The target is the head-tail connector protein of Phascolarctobacterium succinatutens.

Its sequence: MDELLAEVKLYLRLDGDIEDTLLTGMIKAAKQYLISASGKTKTADGKDIIDDELAKLGIKMLVSHWYDHRGTEWLGSGKTPAEIGYSFKVILAHITSSGDYIC

Our starting minibinder: SEEARRARERIKDFLRREIPMIRQGADAPKMLAFVAMLEDLVENHAKETGDERLARRLLSRLERVRERARRGDLSDETAEELAAVAQELIRAL

Modelled complex:
């Protein structure tokens, strides 16, 4: 968790720790979303999915989206035509279908 | 401290923006994600303030929302209950 928080903060270009509580909650939410949507919890070699580099990129994308609310409101569906939402869907589809990930 | 107060205000601002989104509807993965976030924030609040009574009540409500979402109950009632928990946390922060 602490390592992923540091990676998320680098991804968001954040200094200091004032956002750490909120970001930690968002990371847990993003992990839960990925697990629920993909049905996967681990890599095929048994690592927790949160330690997988592709899954971590998906988590960073979700957290970045939730963290940054500048722009048009998202109306109820969780569907965004923005490039970040599209890229996350490609990652999710790969994790869902790939034999490199297991339940 | 001033940093703790700023952190709480940031959390409240985020939750205020998300409540209308939850009320408009969400799929099960999105509801479960928001439950997980609220559980973490409630637990941290209890740790910081000692208000274990509030935490037990809110976590119990969140568990019921989780159960509904997992069985496919994504109704307005489920969304309102989730929003109500978030609003109560905002008032406590």
């Amino acid at each position: 968790m602490d390592e992923l928080l540091a990676e998320v903060k680098l991804y968001l270009r954040l200094d200091g720790d004032i956002e750490d509580t909120l970001l930690t909650g968002m990371i847990k939410a993003a992990k839960q979303y990925l697990i629920s949507a993909s049905g996967k919890t681990k890599t095929a070699d048994g690592k927790d999915i949160i330690d997988d580099e592709l899954a971590k990129l998906g988590i960073k994308m979700l957290v970045s989206h939730w963290y940054d609310h500048r722009g048009t409101e998202w109306l109820g569906s969780g569907k965004t035509p923005a490039e970040i939402g599209y890229s996350f869907k490609v990652i999710l589809a790969h994790i869902t279908s790939s034999g490199d990930y297991i339940c | 401290s001033e940093e703790a107060r700023r952190a709480r205000e940031r959390i409240k601002d985020f939750l205020r923006r998300e409540i209308p989104m939850i009320r408009q509807g969400a799929d099960a993965p999105k509801m479960l994600a928001f439950v997980a976030m609220l559980e973490d924030l409630v637990e941290n609040h209890a740790k910081e303030t000692g208000d274990e009574r509030l935490a037990r009540r809110l976590l119990s409500r969140l568990e019921r929302v989780r159960e509904r979402a997992r069985r496919g109950d994504l109704s307005d009632e489920t969304a309102e209950e989730l929003a109500a928990v978030a609003q109560e946390l905002i008032r406590a922060l």

Every structure and every shift in binding here is computed rather than measured.

We first modify the binder with phenylalanine in place of Met37 and valine in place of Ala69, and its predicted affinity falls sharply. On helix 2, the ring trades the target's Ala29 for Leu22, while the binder's Arg6 loses target Ile18. Position 69, on helix 3, makes no lasting contact either way. These small differences don't explain the drop.

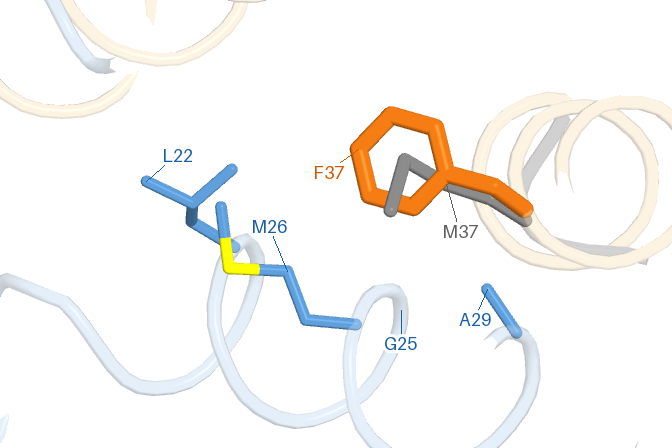
Phenylalanine (orange) in place of Met37 (gray), with target Leu22, Gly25, Met26 and Ala29 (blue). Each close-up shows one of several predicted models, with close polar atoms joined by dashes; a bond that most other predictions lack is treated as absent in the text.

Isoleucine in place of Arg10 and aspartate in place of Lys30 are expected to leave the binder holding far less tightly. No reliable pose emerges. Two positive charges go, including the one paired with target Glu19, which may contribute.

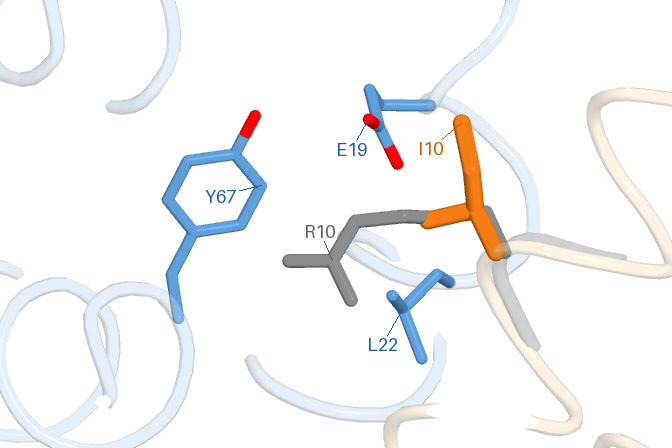
Isoleucine in place of Arg10, overlaid on the earlier pose, with target Glu19, Leu22 and Tyr67.

With arginine in place of Glu3, asparagine in place of Pro29 and phenylalanine in place of Met37, the next variant outperforms the start in predicted binding. On helix 1, a glutamate close to the target's like-charged Asp17 gives way to an arginine resting on target Ile18, plausibly relieving repulsion. Asn29 keeps proline's partners, and Phe37 again reaches target Leu22. We can't divide the credit, and all three changes carry forward in our best design so far, the incumbent.

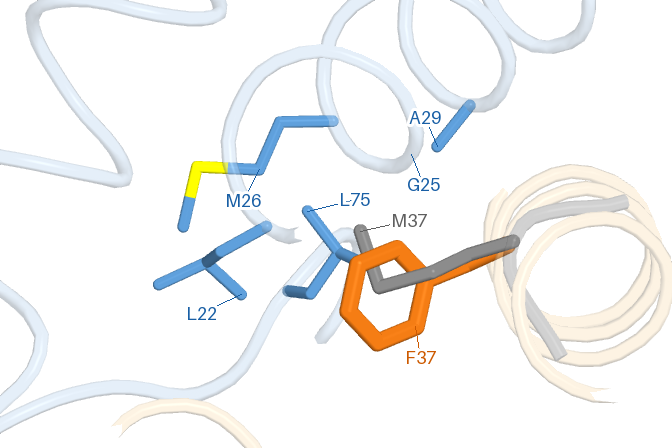
Phenylalanine in place of Met37, with target Leu22, Gly25, Met26 and Ala29.

Leucine in place of Asn29 and phenylalanine in place of Ala33 appear to compromise modelled binding badly. Position 29 loses the target's Ser36 and Ala37, the new ring reaches its Met26, Trp66 and Trp74, and the binder shifts. Alanine's spot against target Ala29 and Tyr33 may be too tight for a ring.

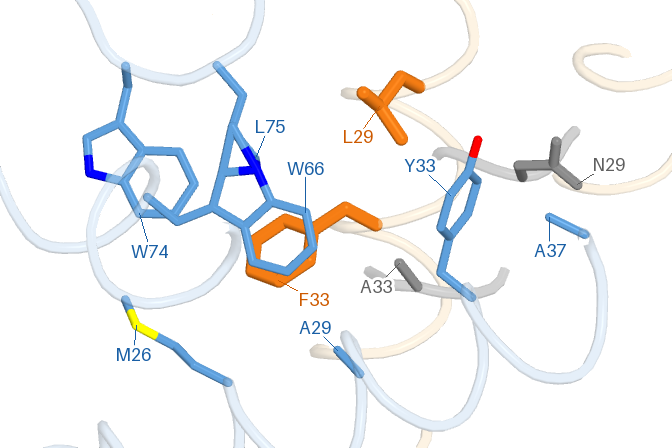
Phenylalanine in place of Ala33 and leucine in place of Asn29, with target Met26, Ala29, Tyr33 and Trp66.

Put glycine in place of Asn29, lysine in place of Leu32 and valine in place of Ala33, and predicted affinity plunges. There is no dependable pose to inspect, but glycine may loosen helix 2, and valine may crowd the target's Ala29 and Tyr33.

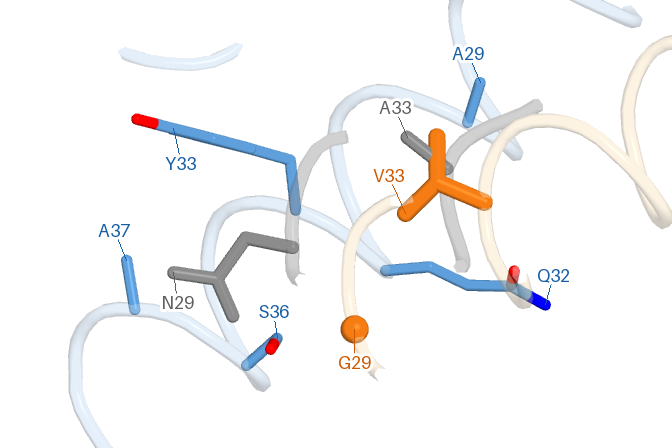
Valine in place of Ala33 and glycine in place of Asn29, with target Ala29, Tyr33 and Ser36.

Isoleucine in place of Ala7 and valine in place of Ile11 are predicted to loosen binding greatly. The binder moves, and these helix 1 positions lose a glancing touch on target Ile18 and packing against target Thr21, respectively. Perhaps the earlier fit needs a small residue at 7 and a longer one at 11.

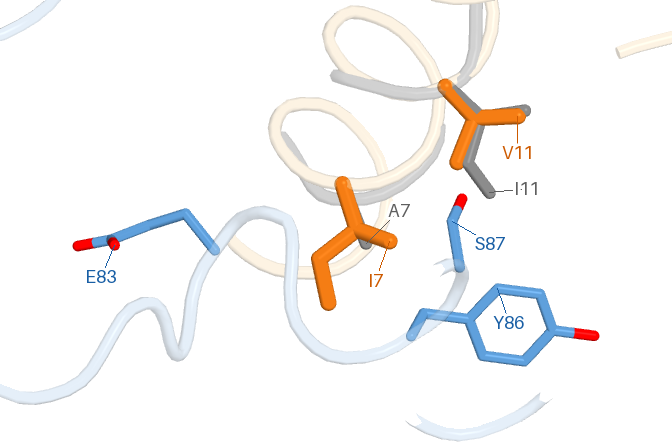
Valine in place of Ile11 and isoleucine in place of Ala7, the old binder overlaid on the new pose, with target Glu83, Tyr86 and Ser87.

A variant with alanine in place of Arg3, valine in place of Phe14 and tryptophan in place of Phe37 falls far short of the incumbent in computed binding. Position 3 lets go of target Ile18, position 14 of target Met26, and position 37 of target Leu22 and Met26. Despite tryptophan's size, this hydrophobic patch seems less well covered.

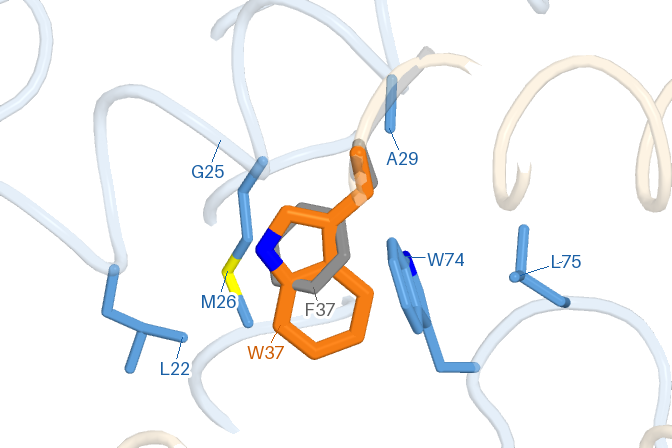
Tryptophan in place of Phe37, with target Leu22, Gly25 and Met26.

Tyrosine in place of Lys30 and histidine in place of Leu41 appear to boost modelled binding, and both carry forward. Leucine only grazed the target's Thr21, whereas histidine hydrogen-bonds to its backbone. Tyr30 merely brushes the target's Trp66 and Tyr33, the ring lysine lay against, while the binder's Phe14 gains Trp66. The hydrogen bond is a tempting explanation, though neither change is tested alone.

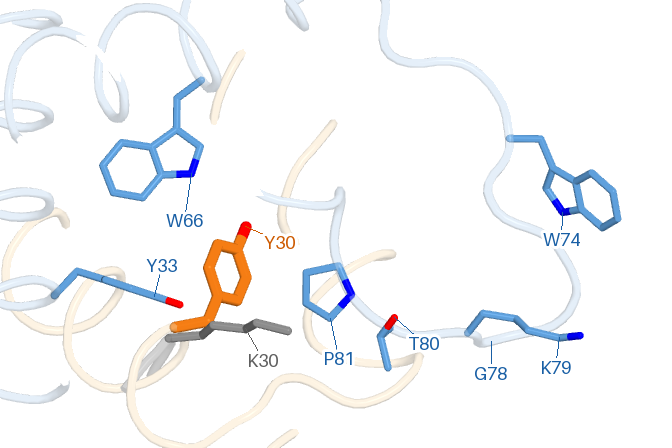
Tyrosine in place of Lys30, with target Tyr33, Trp66 and Trp74.

With serine in place of Ala26 and histidine in place of Phe37, expected affinity drops steeply, and the pose becomes uncertain. Ala26, in a binder loop, had no lasting contact, so suspicion falls on bringing a polar ring to the target's hydrophobic Leu22 and Met26.

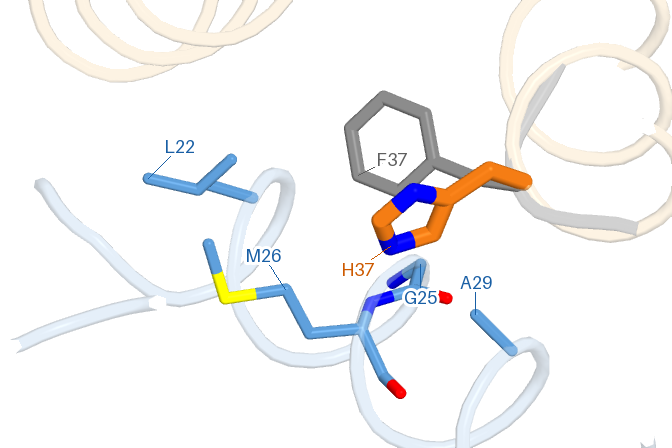
Histidine in place of Phe37, overlaid on the earlier pose, with target Leu22, Gly25 and Met26.

Tyrosine in place of both Arg10 and Asp40 is predicted to tighten binding, giving a new incumbent. Salt bridges to the target's Glu19 and Lys28 are lost, but Tyr10 lies against its Ile18 and Glu19, and Tyr40 spans its Thr21, Thr24, Gly25 and Lys28. Broader packing may outweigh those charge pairs, especially where glycine leaves room for a ring. Removing a positive charge near target Arg70 could also help.

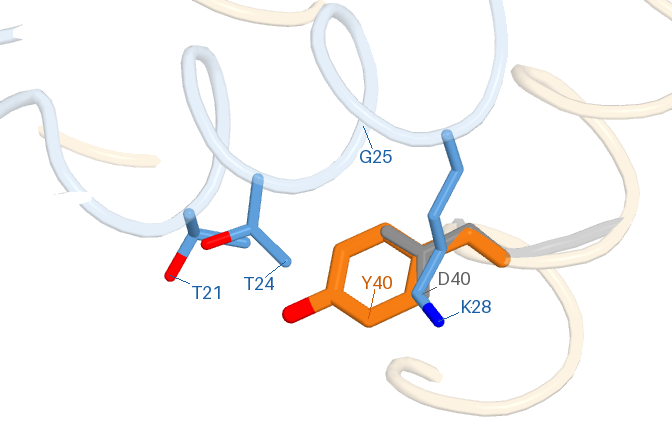
Tyrosine in place of Asp40, with target Thr21, Thr24, Gly25 and Lys28.

Now take proline in place of Asn29, glutamate in place of Tyr30 and leucine in place of His41: predicted binding trails the incumbent's by a wide margin. Position 30 leaves target Trp74 for the target's residues 76 to 78, proline loses target Ala37, and leucine only skims target Thr21. Helix 1 sheds contacts too, so the damage looks distributed.

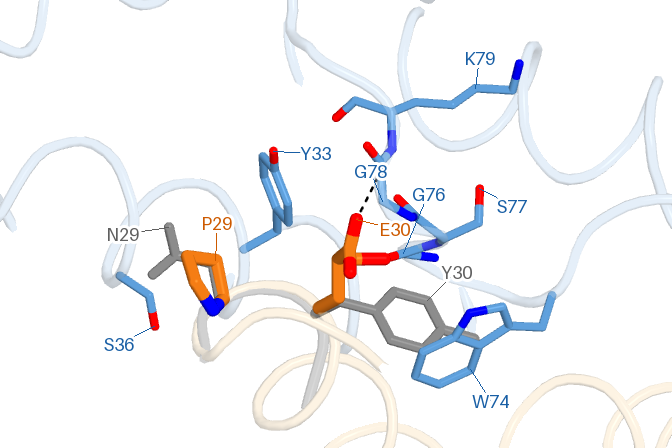
Glutamate in place of Tyr30 and proline in place of Asn29, with target Tyr33, Trp74, Ser77 and Gly78.

Methionine in place of Arg3 and threonine in place of Tyr40 appear to weaken computed binding severely. Methionine keeps target Ile18 but cannot make the incumbent's salt bridge to target Asp17. Threonine, much smaller than tyrosine, no longer reaches target Thr21 or Lys28. Either loss could matter.

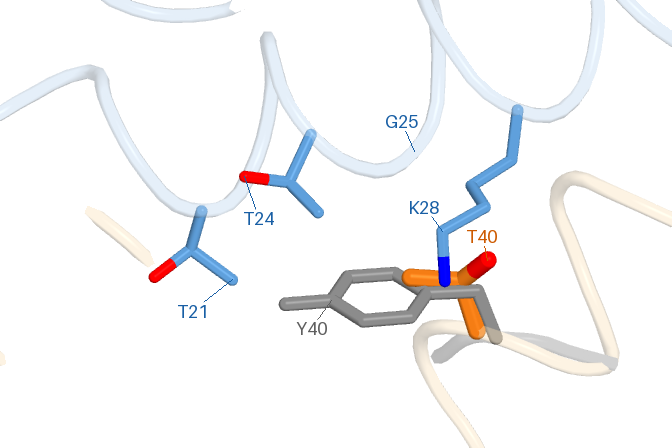
Threonine in place of Tyr40, with target Thr21, Thr24, Gly25 and Lys28.

Give the binder isoleucine in place of Asp27 and valine in place of both Asn29 and Tyr30, and predicted affinity falls a long way, with no trustworthy pose. Three beta-branched residues may distort the loop and start of helix 2, which met the target's Tyr33 and Trp74.

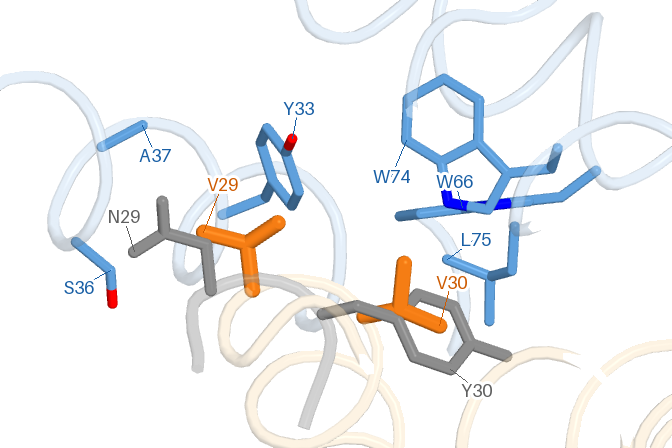
Valine in place of Asn29 and Tyr30, overlaid on the earlier pose, with target Tyr33, Ser36 and Trp74.

Lysine in place of Ile11 and asparagine in place of Tyr30 are expected to leave binding much weaker. The binder cannot be placed with confidence. Plausibly, a charge is unwelcome where isoleucine met target Thr21 and Leu22, and asparagine offers target Trp74 less surface than a ring does.

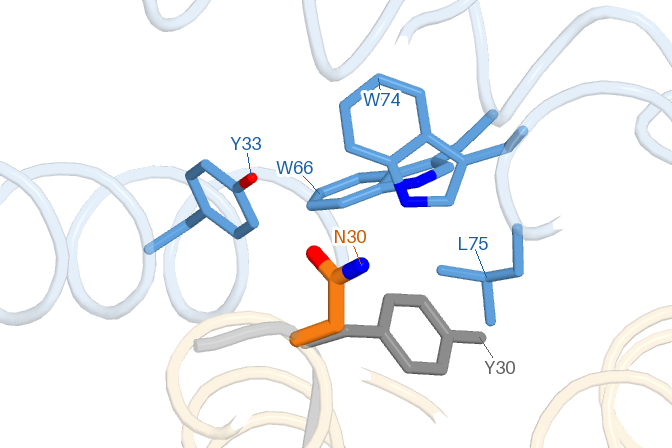
Asparagine in place of Tyr30, overlaid on the earlier pose, with target Tyr33, Trp66 and Trp74.

The combination of glutamate in place of Arg3 and methionine in place of both Ile11 and Phe14 greatly underperforms the incumbent in modelled binding. Without a settled pose we can only infer that glutamate repels target Asp17, and that flexible methionines fit less snugly around target Leu22.

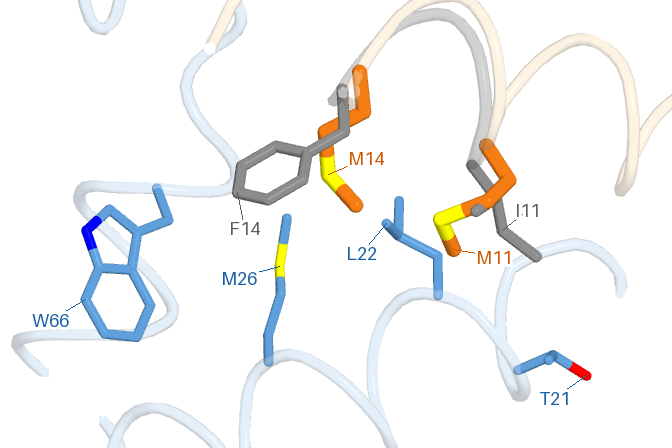
Methionine in place of Phe14 and Ile11, overlaid on the earlier pose, with target Thr21, Leu22, Met26 and Trp66.

Leucine in place of Asn29 and tryptophan in place of His41 appear to cut predicted binding drastically. The binder repositions: Leu29 meets target Lys89 and makes a backbone hydrogen bond to target Tyr33, while position 41 trades target Thr21 for Leu22. The binder's loop gains backbone hydrogen bonds to target Ala82, but these seem not to repay its Tyr10 losing target Ile18 and Glu19.

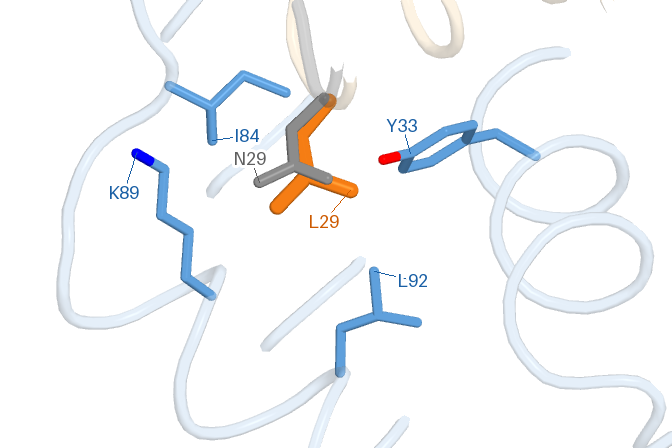
Leucine in place of Asn29, the old binder overlaid on the new pose, with target Tyr33 and Lys89.

With tyrosine in place of Arg3 and phenylalanine in place of Tyr30, predicted affinity holds about steady, and the incumbent stays. Tyr3 keeps packing against target Ile18 and swaps the salt bridge for hydrogen bonds to target Asp17 and the Ile18 backbone, perhaps a fair exchange. Phe30 gives up target Trp74 and just brushes target Tyr33.

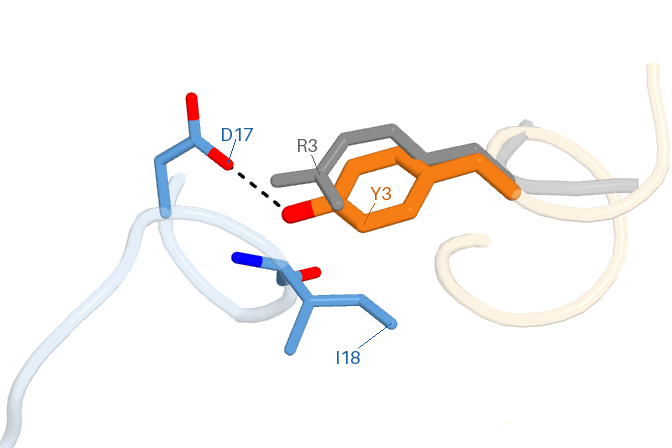
Tyrosine in place of Arg3, with target Asp17 and Ile18.

Phenylalanine in place of both Tyr10 and Tyr40, with tryptophan in place of Phe37, is expected to leave the binder far less tightly bound. Both phenylalanines keep the tyrosines' partners, but position 37 exchanges target Leu22 for Ala29, and the binder's Leu32 loses target Gln32. Tryptophan again looks a poor fit, although the missing hydroxyls may also count.

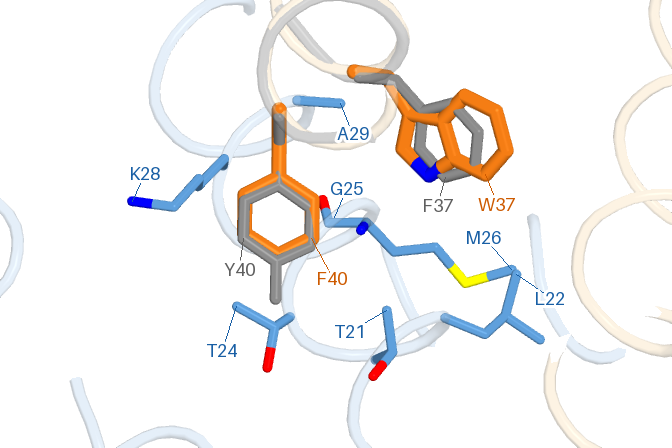
Phenylalanine in place of Tyr40 and tryptophan in place of Phe37, with target Leu22, Gly25, Lys28 and Ala29.

The best design overall therefore carries Arg3, Tyr10, Asn29, Tyr30, Phe37, Tyr40 and His41. It is predicted to bind far better than the start, through a confidently modelled interface.

Its sequence: SERARRAREYIKDFLRREIPMIRQGADANYMLAFVAFLEYHVENHAKETGDERLARRLLSRLERVRERARRGDLSDETAEELAAVAQELIRAL

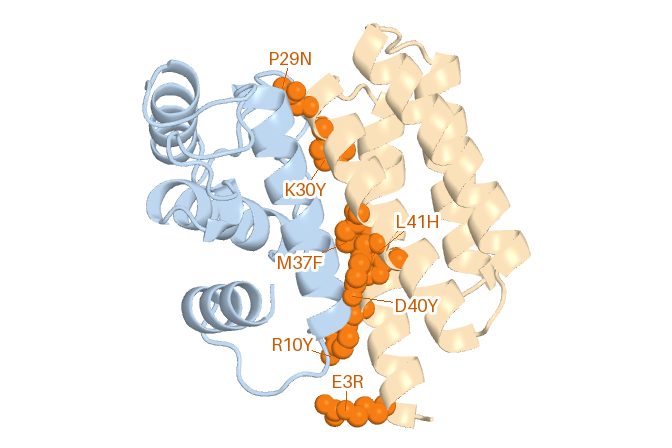
The final complex, target pale blue and binder pale orange, with side chains that differ from the start as orange spheres.

So what does this target want? The predictions favor hydrophobic cover for its Leu22 and Met26, supplied by the binder's Ile11, Phe14 and Phe37. Around that core they favor polar rings: Tyr40 and His41 over target Thr21 and Gly25, and Tyr10 against target Ile18 and Glu19. Binder position 3 does best with a partner for target Asp17, such as arginine or tyrosine. Near target Tyr33 and Trp74, the favored binder has asparagine at 29, an aromatic at 30 and a small alanine at 33.

Because the changes came in groups, the warnings are inferences too. The predictions argue against giving the binder an acid at 3, a charge at 11, a smaller side chain at 14 or 40, extra bulk at 33, tryptophan at 41, or either tryptophan or histidine at 37.